# Mutating a minibinder against a host attachment protein

The target was the host attachment protein from Gammaproteobacteria.

Target sequence: MSRYWVVAADASYARIFARDKKFSPLVEVETLAHPESRLHRQDLASDKPGRLFESYASSRSEAEEPTDPKVREAQAFARQVAETLEVGRNQGKFQELIIVADPKFLGLLRKALDAETRGKVVHAVDKNLARESVEVITHTVDEML

Starting binder sequence: PSLYEAYFEDFAVGFLLQGYTYDQIKDVFEYLSDEIKELIKGKKSLSFKTFDEIEKMMMKELERRQ

The predicted pose of the binder on its target:
Amino acid sequence: MSRYWVVAADASYARIFARDKKFSPLVEVETLAHPESRLHRQDLASDKPGRLFESYASSRSEAEEPTDPKVREAQAFARQVAETLEVGRNQGKFQELIIVADPKFLGLLRKALDAETRGKVVHAVDKNLARESVEVITHTVDEML
Amino acid sequence: PSLYEAYFEDFAVGFLLQGYTYDQIKDVFEYLSDEIKELIKGKKSLSFKTFDEIEKMMMKELERRQ
Repeated sequence: MSRYWVVAADASYARIFARDKKFSPLVEVETLAHPESRLHRQDLASDKPGRLFESYASSRSEAEEPTDPKVREAQAFARQVAETLEVGRNQGKFQELIIVADPKFLGLLRKALDAETRGKVVHAVDKNLARESVEVITHTVDEML
Repeated sequence: PSLYEAYFEDFAVGFLLQGYTYDQIKDVFEYLSDEIKELIKGKKSLSFKTFDEIEKMMMKELERRQ
């Protein structure tokens, strides 16, 4: 059992690290990737402003499609990450969670977790560090402790 | 940006999925700004418990405005 699991994630990529004690080295234990090479290659246009959810939600309320495919895929990935964390909690792998993720994905992940696992998240940082070095992720996490 | 400004999108995503509009969510978030800022005062990051508390405050106000 590690004191912490640290998650660095965005809507397409998640890395999970174990940390035995406060300030111990991060050791990567899991990598998850959303398979974006199929129906969702158009997500390359997702460099749009962070108001994407607002636009889709406004359309949904009247006569538009209820959820954009991009949002649905991000929700599906958030559920996959949440299930991995829930399994880890059930197996006694960690005591506390630290999550570092871009704002929209952080919100999706928060909603996807069950209440017991949500209660383990002691620090949530809205930065997308999923593709950064372990050294950058470590530095960011250490600033929060 | 402040934690208040930085975390708005995190709160909004759940309400957008429930069918509230961005403007409805923004108006409530701003209406509760003093209360929210007090809950996050002095913090470098938020626990999910704190997120859930703020979400409950917002949900109550969104429902009141129905």

All structures and binding changes described here were computed predictions, not experimental observations.

The first step was F51L, in the binder's third helix, and the predicted grip on the target tightened. The starting design could not be placed reliably on the target, whereas the variant settled with L51 resting against the target's R110. Leucine is smaller than phenylalanine and may have fitted better along the arginine's carbon stem, though there was no dependable earlier structure to compare. The F51L variant became the reference, the best design so far and the one to which new mutations were added.

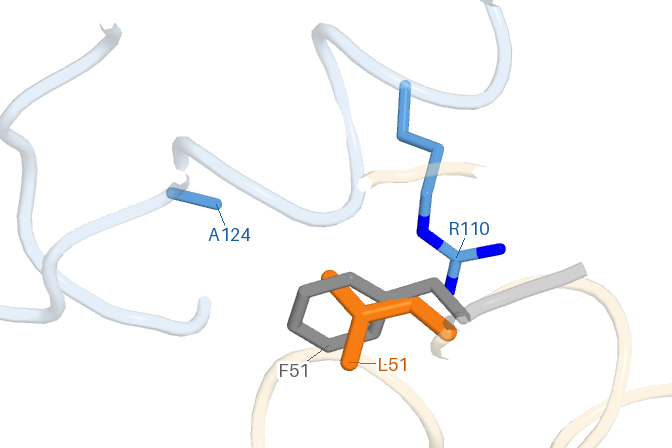
The binder's F51L is shown with target residues R110 and A124, with the old side chain gray, the new one orange and the target's residues blue. Only one of the repeated predictions is pictured each time, with dashes for its possible hydrogen bonds; the discussion ignores those that don't recur across predictions.

Next came A6F, in the first helix. In the modelled complex, this variant bound less favorably than the reference. Both alanine and phenylalanine lay against the target's D126, so the ring found no new partner. Elsewhere, binder D10 lost its packing against target P103, and binder K44 lost a hydrogen bond to the backbone of target E143. A bulky ring beside an aspartate may have nudged the binder out of position. A6 stayed.

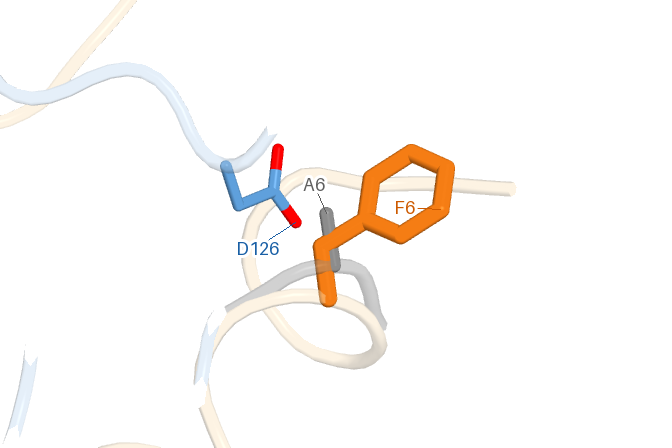
The binder's A6F is shown with the target's D126.

S45M and L46I were made together in a binder loop, and they sharply lowered predicted affinity relative to the reference. Beforehand, S45 had hydrogen-bonded to the target's H123 and touched its M144, while L46 had shared a backbone hydrogen bond with target A124. Afterward, no reliable binding arrangement emerged. Methionine lacks serine's hydroxyl, and isoleucine branches closer to the backbone than leucine, so either could have disturbed the loop. Both were dropped.

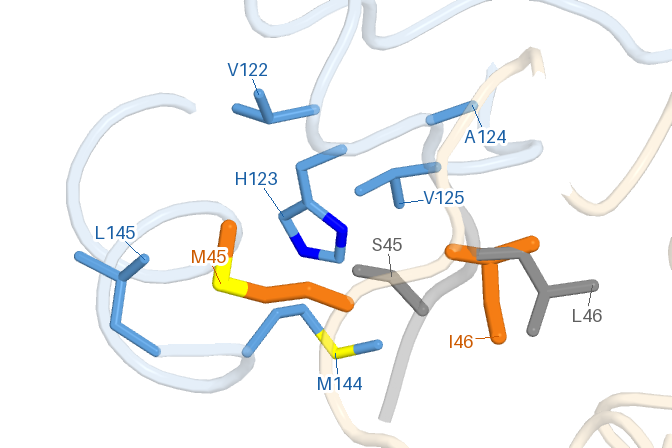
S45M and L46I are shown with the target stretch V122 to V125, along with M144 and L145.

L17Q, in the first helix, was probably indistinguishable from the reference in predicted binding. Leucine had packed against the target's Q75, whereas glutamine only grazed Q75 and L108. The hydrogen bond from binder K44 to target E143 also disappeared. These contacts apparently mattered little in this design, but the polar side chain brought no benefit either, and L17 was kept.

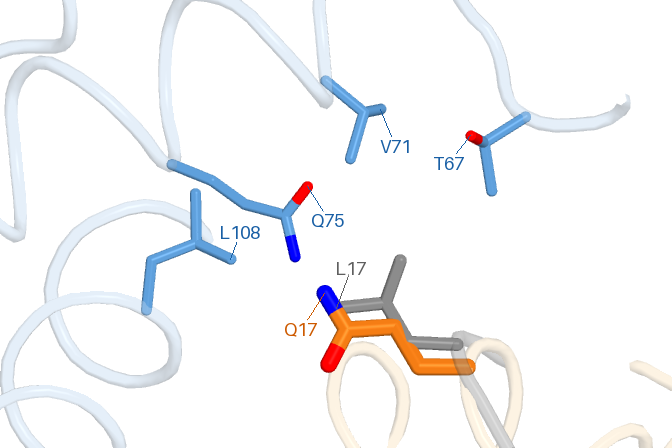
L17Q is shown with target residues T67, V71, Q75 and L108.

The next step paired D10L in the first helix with K44M in the loop, and the computed grip loosened greatly. Binder D10 had nestled against the target's P103, L106 and G107, with a hydrogen bond to the G107 backbone and a salt bridge to R110. Binder K44 had bonded to the backbone of target E143 and leaned on M144. With both charged side chains turned hydrophobic, the binder had no convincing position on the target. Losing those polar interactions was a plausible cause, although the blame could not be divided between the mutations. The reference stood.

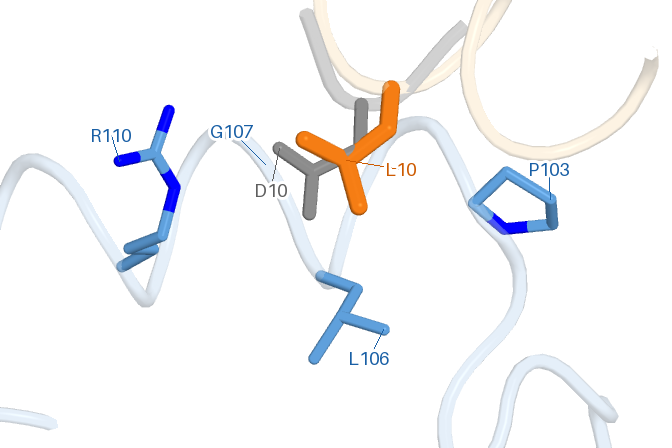
D10L is shown with target residues P103, L106, G107 and R110.

G14V in the first helix was then combined with L46I in the loop. The modelled variant bound about as favorably as the reference. Glycine had made no lasting contact, but valine reached the target's G107 and K111, and I46 preserved the backbone bond to target A124. Binder V13 gained a contact with target K104, while binder D10 lost one with target P103. Gains and costs may have cancelled, and the pair was not adopted.

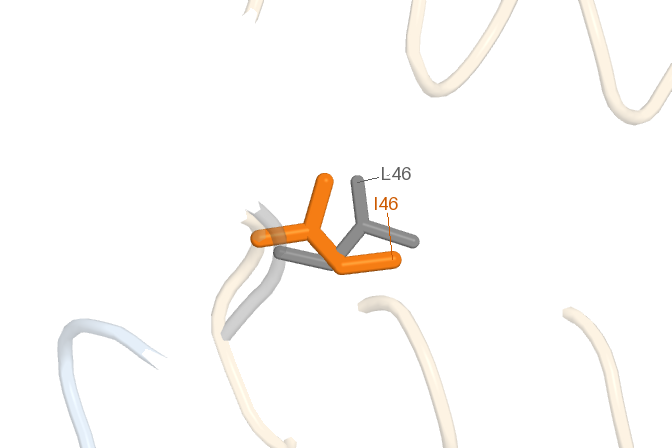
The binder's L46I is shown with no target residue close enough to draw.

G14V together with K60E, in the third helix, raised predicted affinity above the reference. V14 again packed against the target's G107 and K111. Binder V13 shifted from target G107 to K104, and binder L17 picked up target V71. Position 60 had no persistent contact as either lysine or glutamate. A glycine in a target helix leaves room for a partner's side chain, so valine may have filled the space over G107, although the charge reversal at position 60 could also have contributed. Both mutations joined F51L in the new reference.

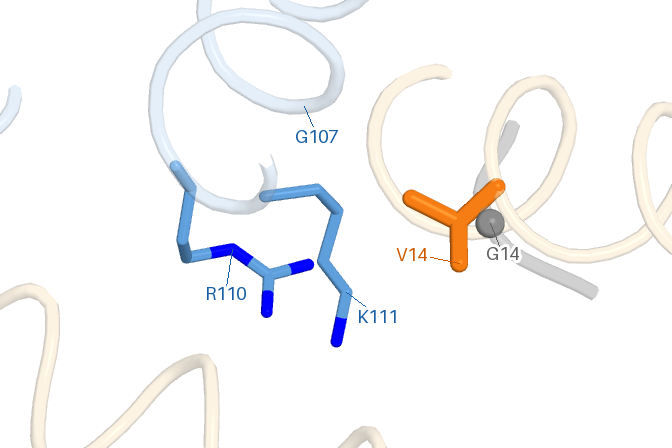
G14V is shown with target residues G107, R110 and K111.

L46I by itself was predicted to be looser than this reference. The backbone hydrogen bond to the target's A124 survived, but binder Y7 no longer packed against that same alanine. Leucine and isoleucine have identical atoms and differ in where they branch, which suggested that shape near the loop backbone affected how the binder sat. L46 was retained.

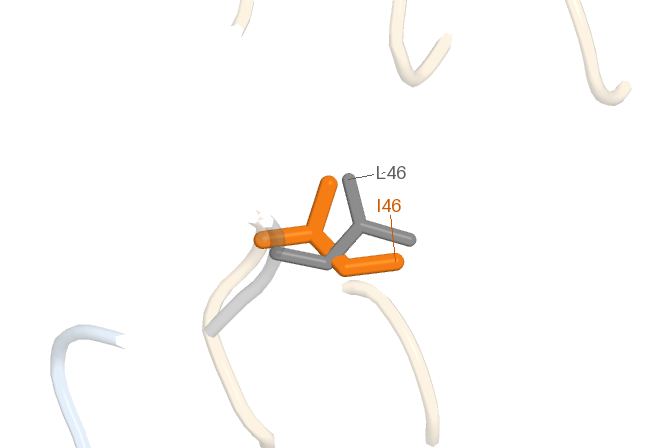
L46I is shown in the binder, with no target residue near enough to appear.

With F48N, in the third helix, the predicted grip became far weaker. The phenylalanine had been surrounded by the target's I99, L106, R110, L113, R118, V121 and A124, and its backbone had hydrogen-bonded to that of V121. Aliphatic side chains and arginine stems like these make a good home for an aromatic ring. Small, polar asparagine presumably could not fill that space, and the variant could not be placed with any certainty. F48 stayed, and looked like a hydrophobic anchor.

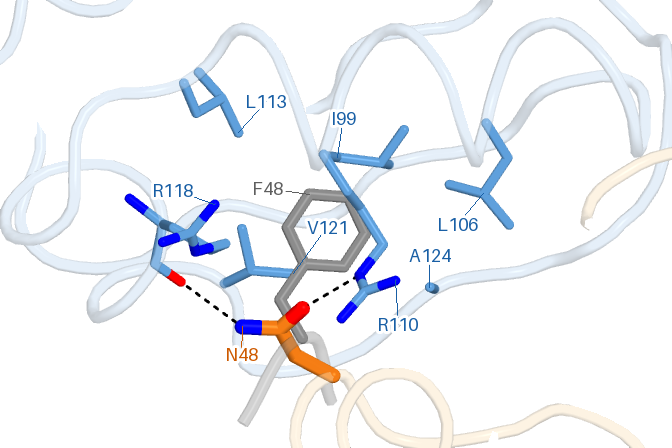
F48N is shown among target residues I99, L106, R110, L113, R118, V121 and A124.

D10T, in the first helix, bound about as favorably as the reference in the computed complex. Aspartate had supplied a salt bridge to the target's R110 and a hydrogen bond to its G107 backbone, whereas threonine merely brushed P103, L106 and G107. Binder Y7 also lost its contacts with target A124 and D126, while binder V13 gained one with target V71. The contacts did not explain why so much could be lost at so little cost, but the salt bridge appeared dispensable here. D10 remained in the reference.

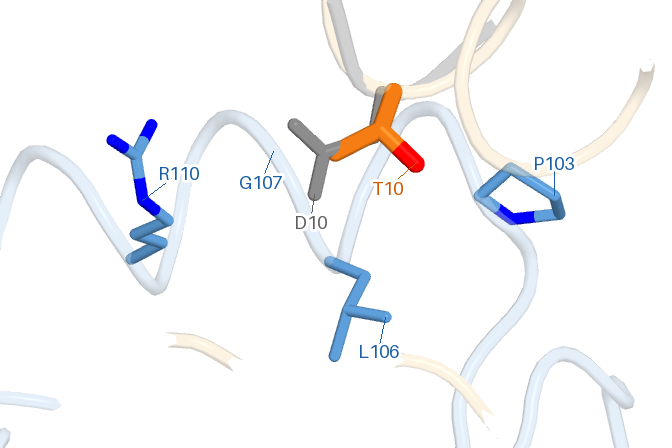
D10T is shown with the target's P103, L106, G107 and R110.

Against the same baseline, L16E in the first helix raised predicted affinity by a large margin. Neither leucine nor glutamate made steady contact with the target, so direct contacts offered no explanation. Replacing a hydrophobic side chain with a charged one might have favored the helix's binding orientation or improved long-range electrostatics, but both ideas were conjecture. L16E was carried forward into the new reference.

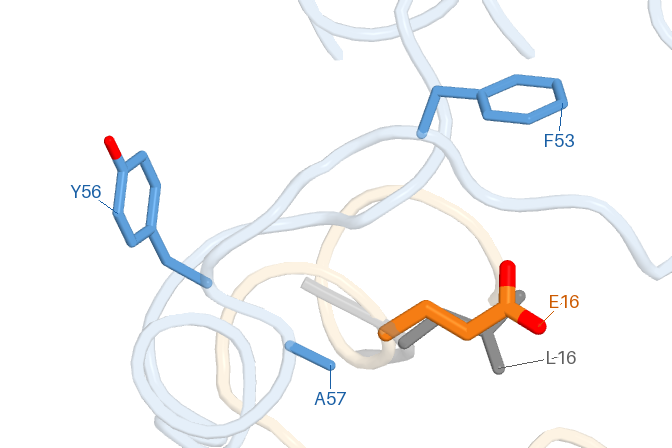
L16E is shown with target residues F53, Y56 and A57.

L46I was tried on this updated reference, and the prediction pointed to looser binding. Both residues made the backbone hydrogen bond to the target's A124, and this time no lost contact accounted for the decline. Still, the same result in two backgrounds suggested that the loop preferred leucine, perhaps because isoleucine restricts the backbone more. The mutation was discarded.

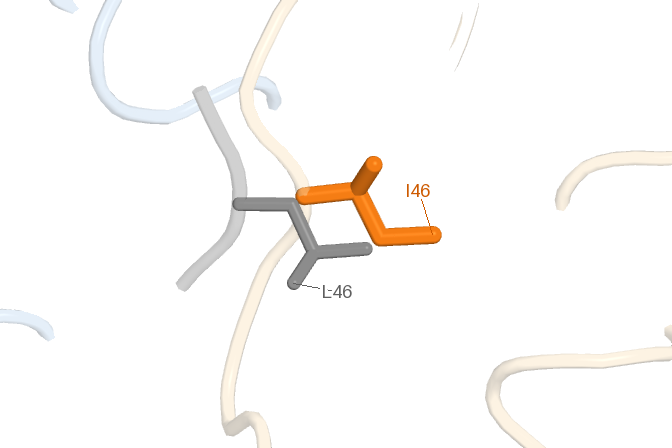
L46I is shown alone, as no target residue lay close enough to draw.

The loop mutations S45E and S47N together loosened the modelled grip. E45 kept serine's hydrogen bond to the target's H123 and added packing against H123 and M144, while N47 gave up serine's contact with target V122. Binder A6 and L46 both gained contacts with target P103, and L46 also reached D126. However, binder Y7 lost its packing against target L106 and A124 and its hydrogen bond to the A124 backbone. The new contacts seemingly did not make up for the old ones, and neither mutation was kept.

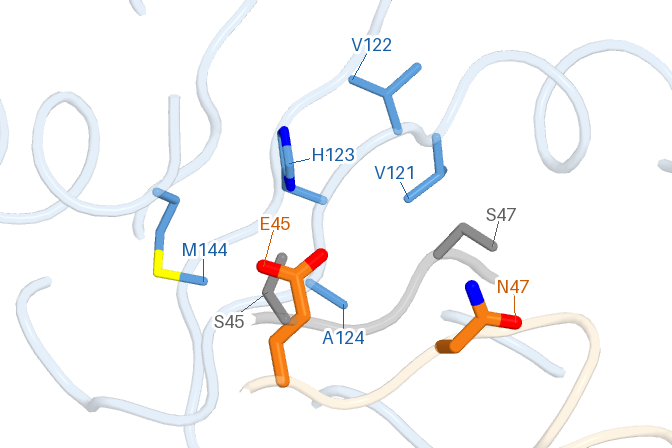
S45E and S47N are shown with target residues V121, V122, H123, A124 and M144.

L46H in the loop came with F48M in the third helix. In the predicted complex, the variant bound far less favorably than the reference. H46 maintained the backbone bond to the target's A124. M48 still touched target R110, R118 and V121, but lacked the ring's contacts with L106, L113 and A124 and the backbone bond to V121. Binder Y7 also came away from target L106 and A124, and binder D10 ended up near the like-charged target D126. A poorly filled pocket would be consistent with F48N, although histidine may have shared responsibility. The reference was unchanged.

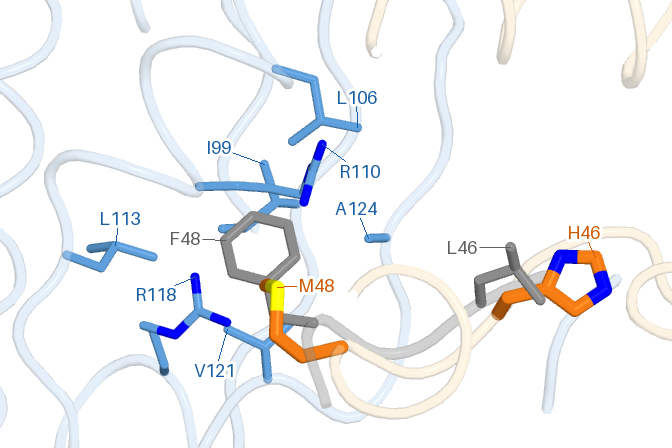
F48M and L46H are shown with target residues I99, L106, R110, L113, R118, V121 and A124.

F11L, in the first helix, was predicted to bind more loosely than the reference. Both side chains only skimmed the target's R110, but contacts shifted around them. Binder E9 and D10 lost their packing against target P103, and binder V14 lost target G107. In exchange, binder D10, V13 and F48 gained target L106, G107 and I99, respectively. The ring may have helped position the helix while contributing little directly. F11 stayed.

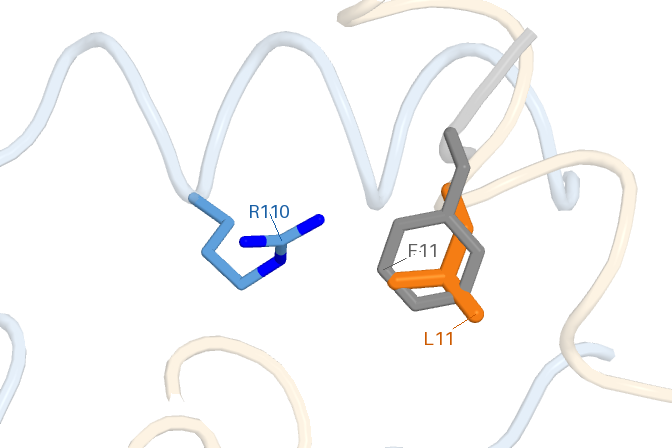
F11L is shown with the target's R110.

Combining L17Q in the first helix with L46I in the loop lowered predicted affinity far below the reference. Binder L17 had rested against the target's V71, whereas glutamine made only glancing contact with V71, Q75 and L108. I46 kept its backbone bond to target A124, and binder E9 lost its packing against target P103. L46I alone had cost less on this same reference, which suggested that L17Q added to the damage here, despite being neutral in an earlier design. Both were rejected.

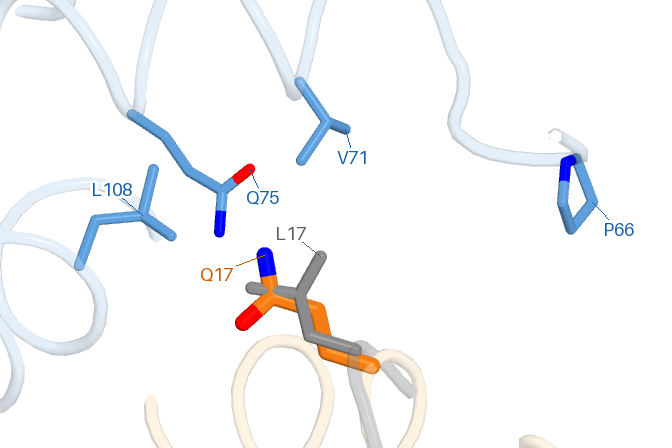
L17Q is shown with target residues P66, V71, Q75 and L108.

The best design overall carried G14V, L16E, F51L and K60E. It was predicted to bind far better than the starting design, and its interface was modelled with confidence.

Final binder sequence: PSLYEAYFEDFAVVFELQGYTYDQIKDVFEYLSDEIKELIKGKKSLSFKTLDEIEKMMMEELERRQ

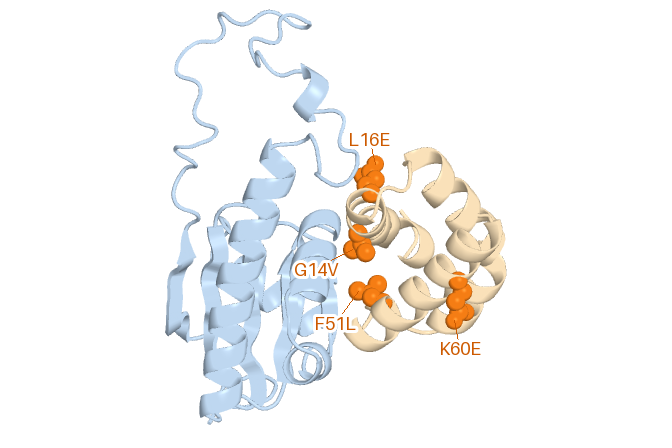
The whole final complex is shown with the target pale blue, the binder pale orange and the side chains that differ from the start as orange spheres.

For this target, the predictions favored a binder with an aromatic ring at position 48, where phenylalanine filled the pocket formed by the target's L106, R110, L113, R118, V121 and A124. Nearby, they preferred leucine to phenylalanine at binder position 51, against target R110. Acidic side chains complemented the basic residues around the pocket: binder D52 formed salt bridges with target R110 and R118, and binder E55 with target R110 and K111, though neither was tested by mutation.

Along the binder's first helix, the favored design placed aliphatic side chains against the target's helices, with V13 on K104 and L108, V14 on G107 and K111, and L17 on V71. Binder Y7 packed against target L106, A124 and D126 and hydrogen-bonded to the A124 backbone, while binder E9 and D10 covered target P103. Position 10 accepted threonine as well as aspartate. Glutamate was strongly preferred to leucine at position 16, and phenylalanine beat leucine at position 11, despite little or no direct contact. In the binder's loop, the predictions favored keeping S45, L46 and S47 along the target strand from V122 to A124, with K44 against target M144.

The changes to avoid, according to the predictions, were a small polar residue at position 48, a bulky ring at position 6 and isoleucine at position 46, especially alongside S45M or L17Q. They also disfavored D10L with K44M, S45E with S47N, and L46H with F48M, each judged only as a pair.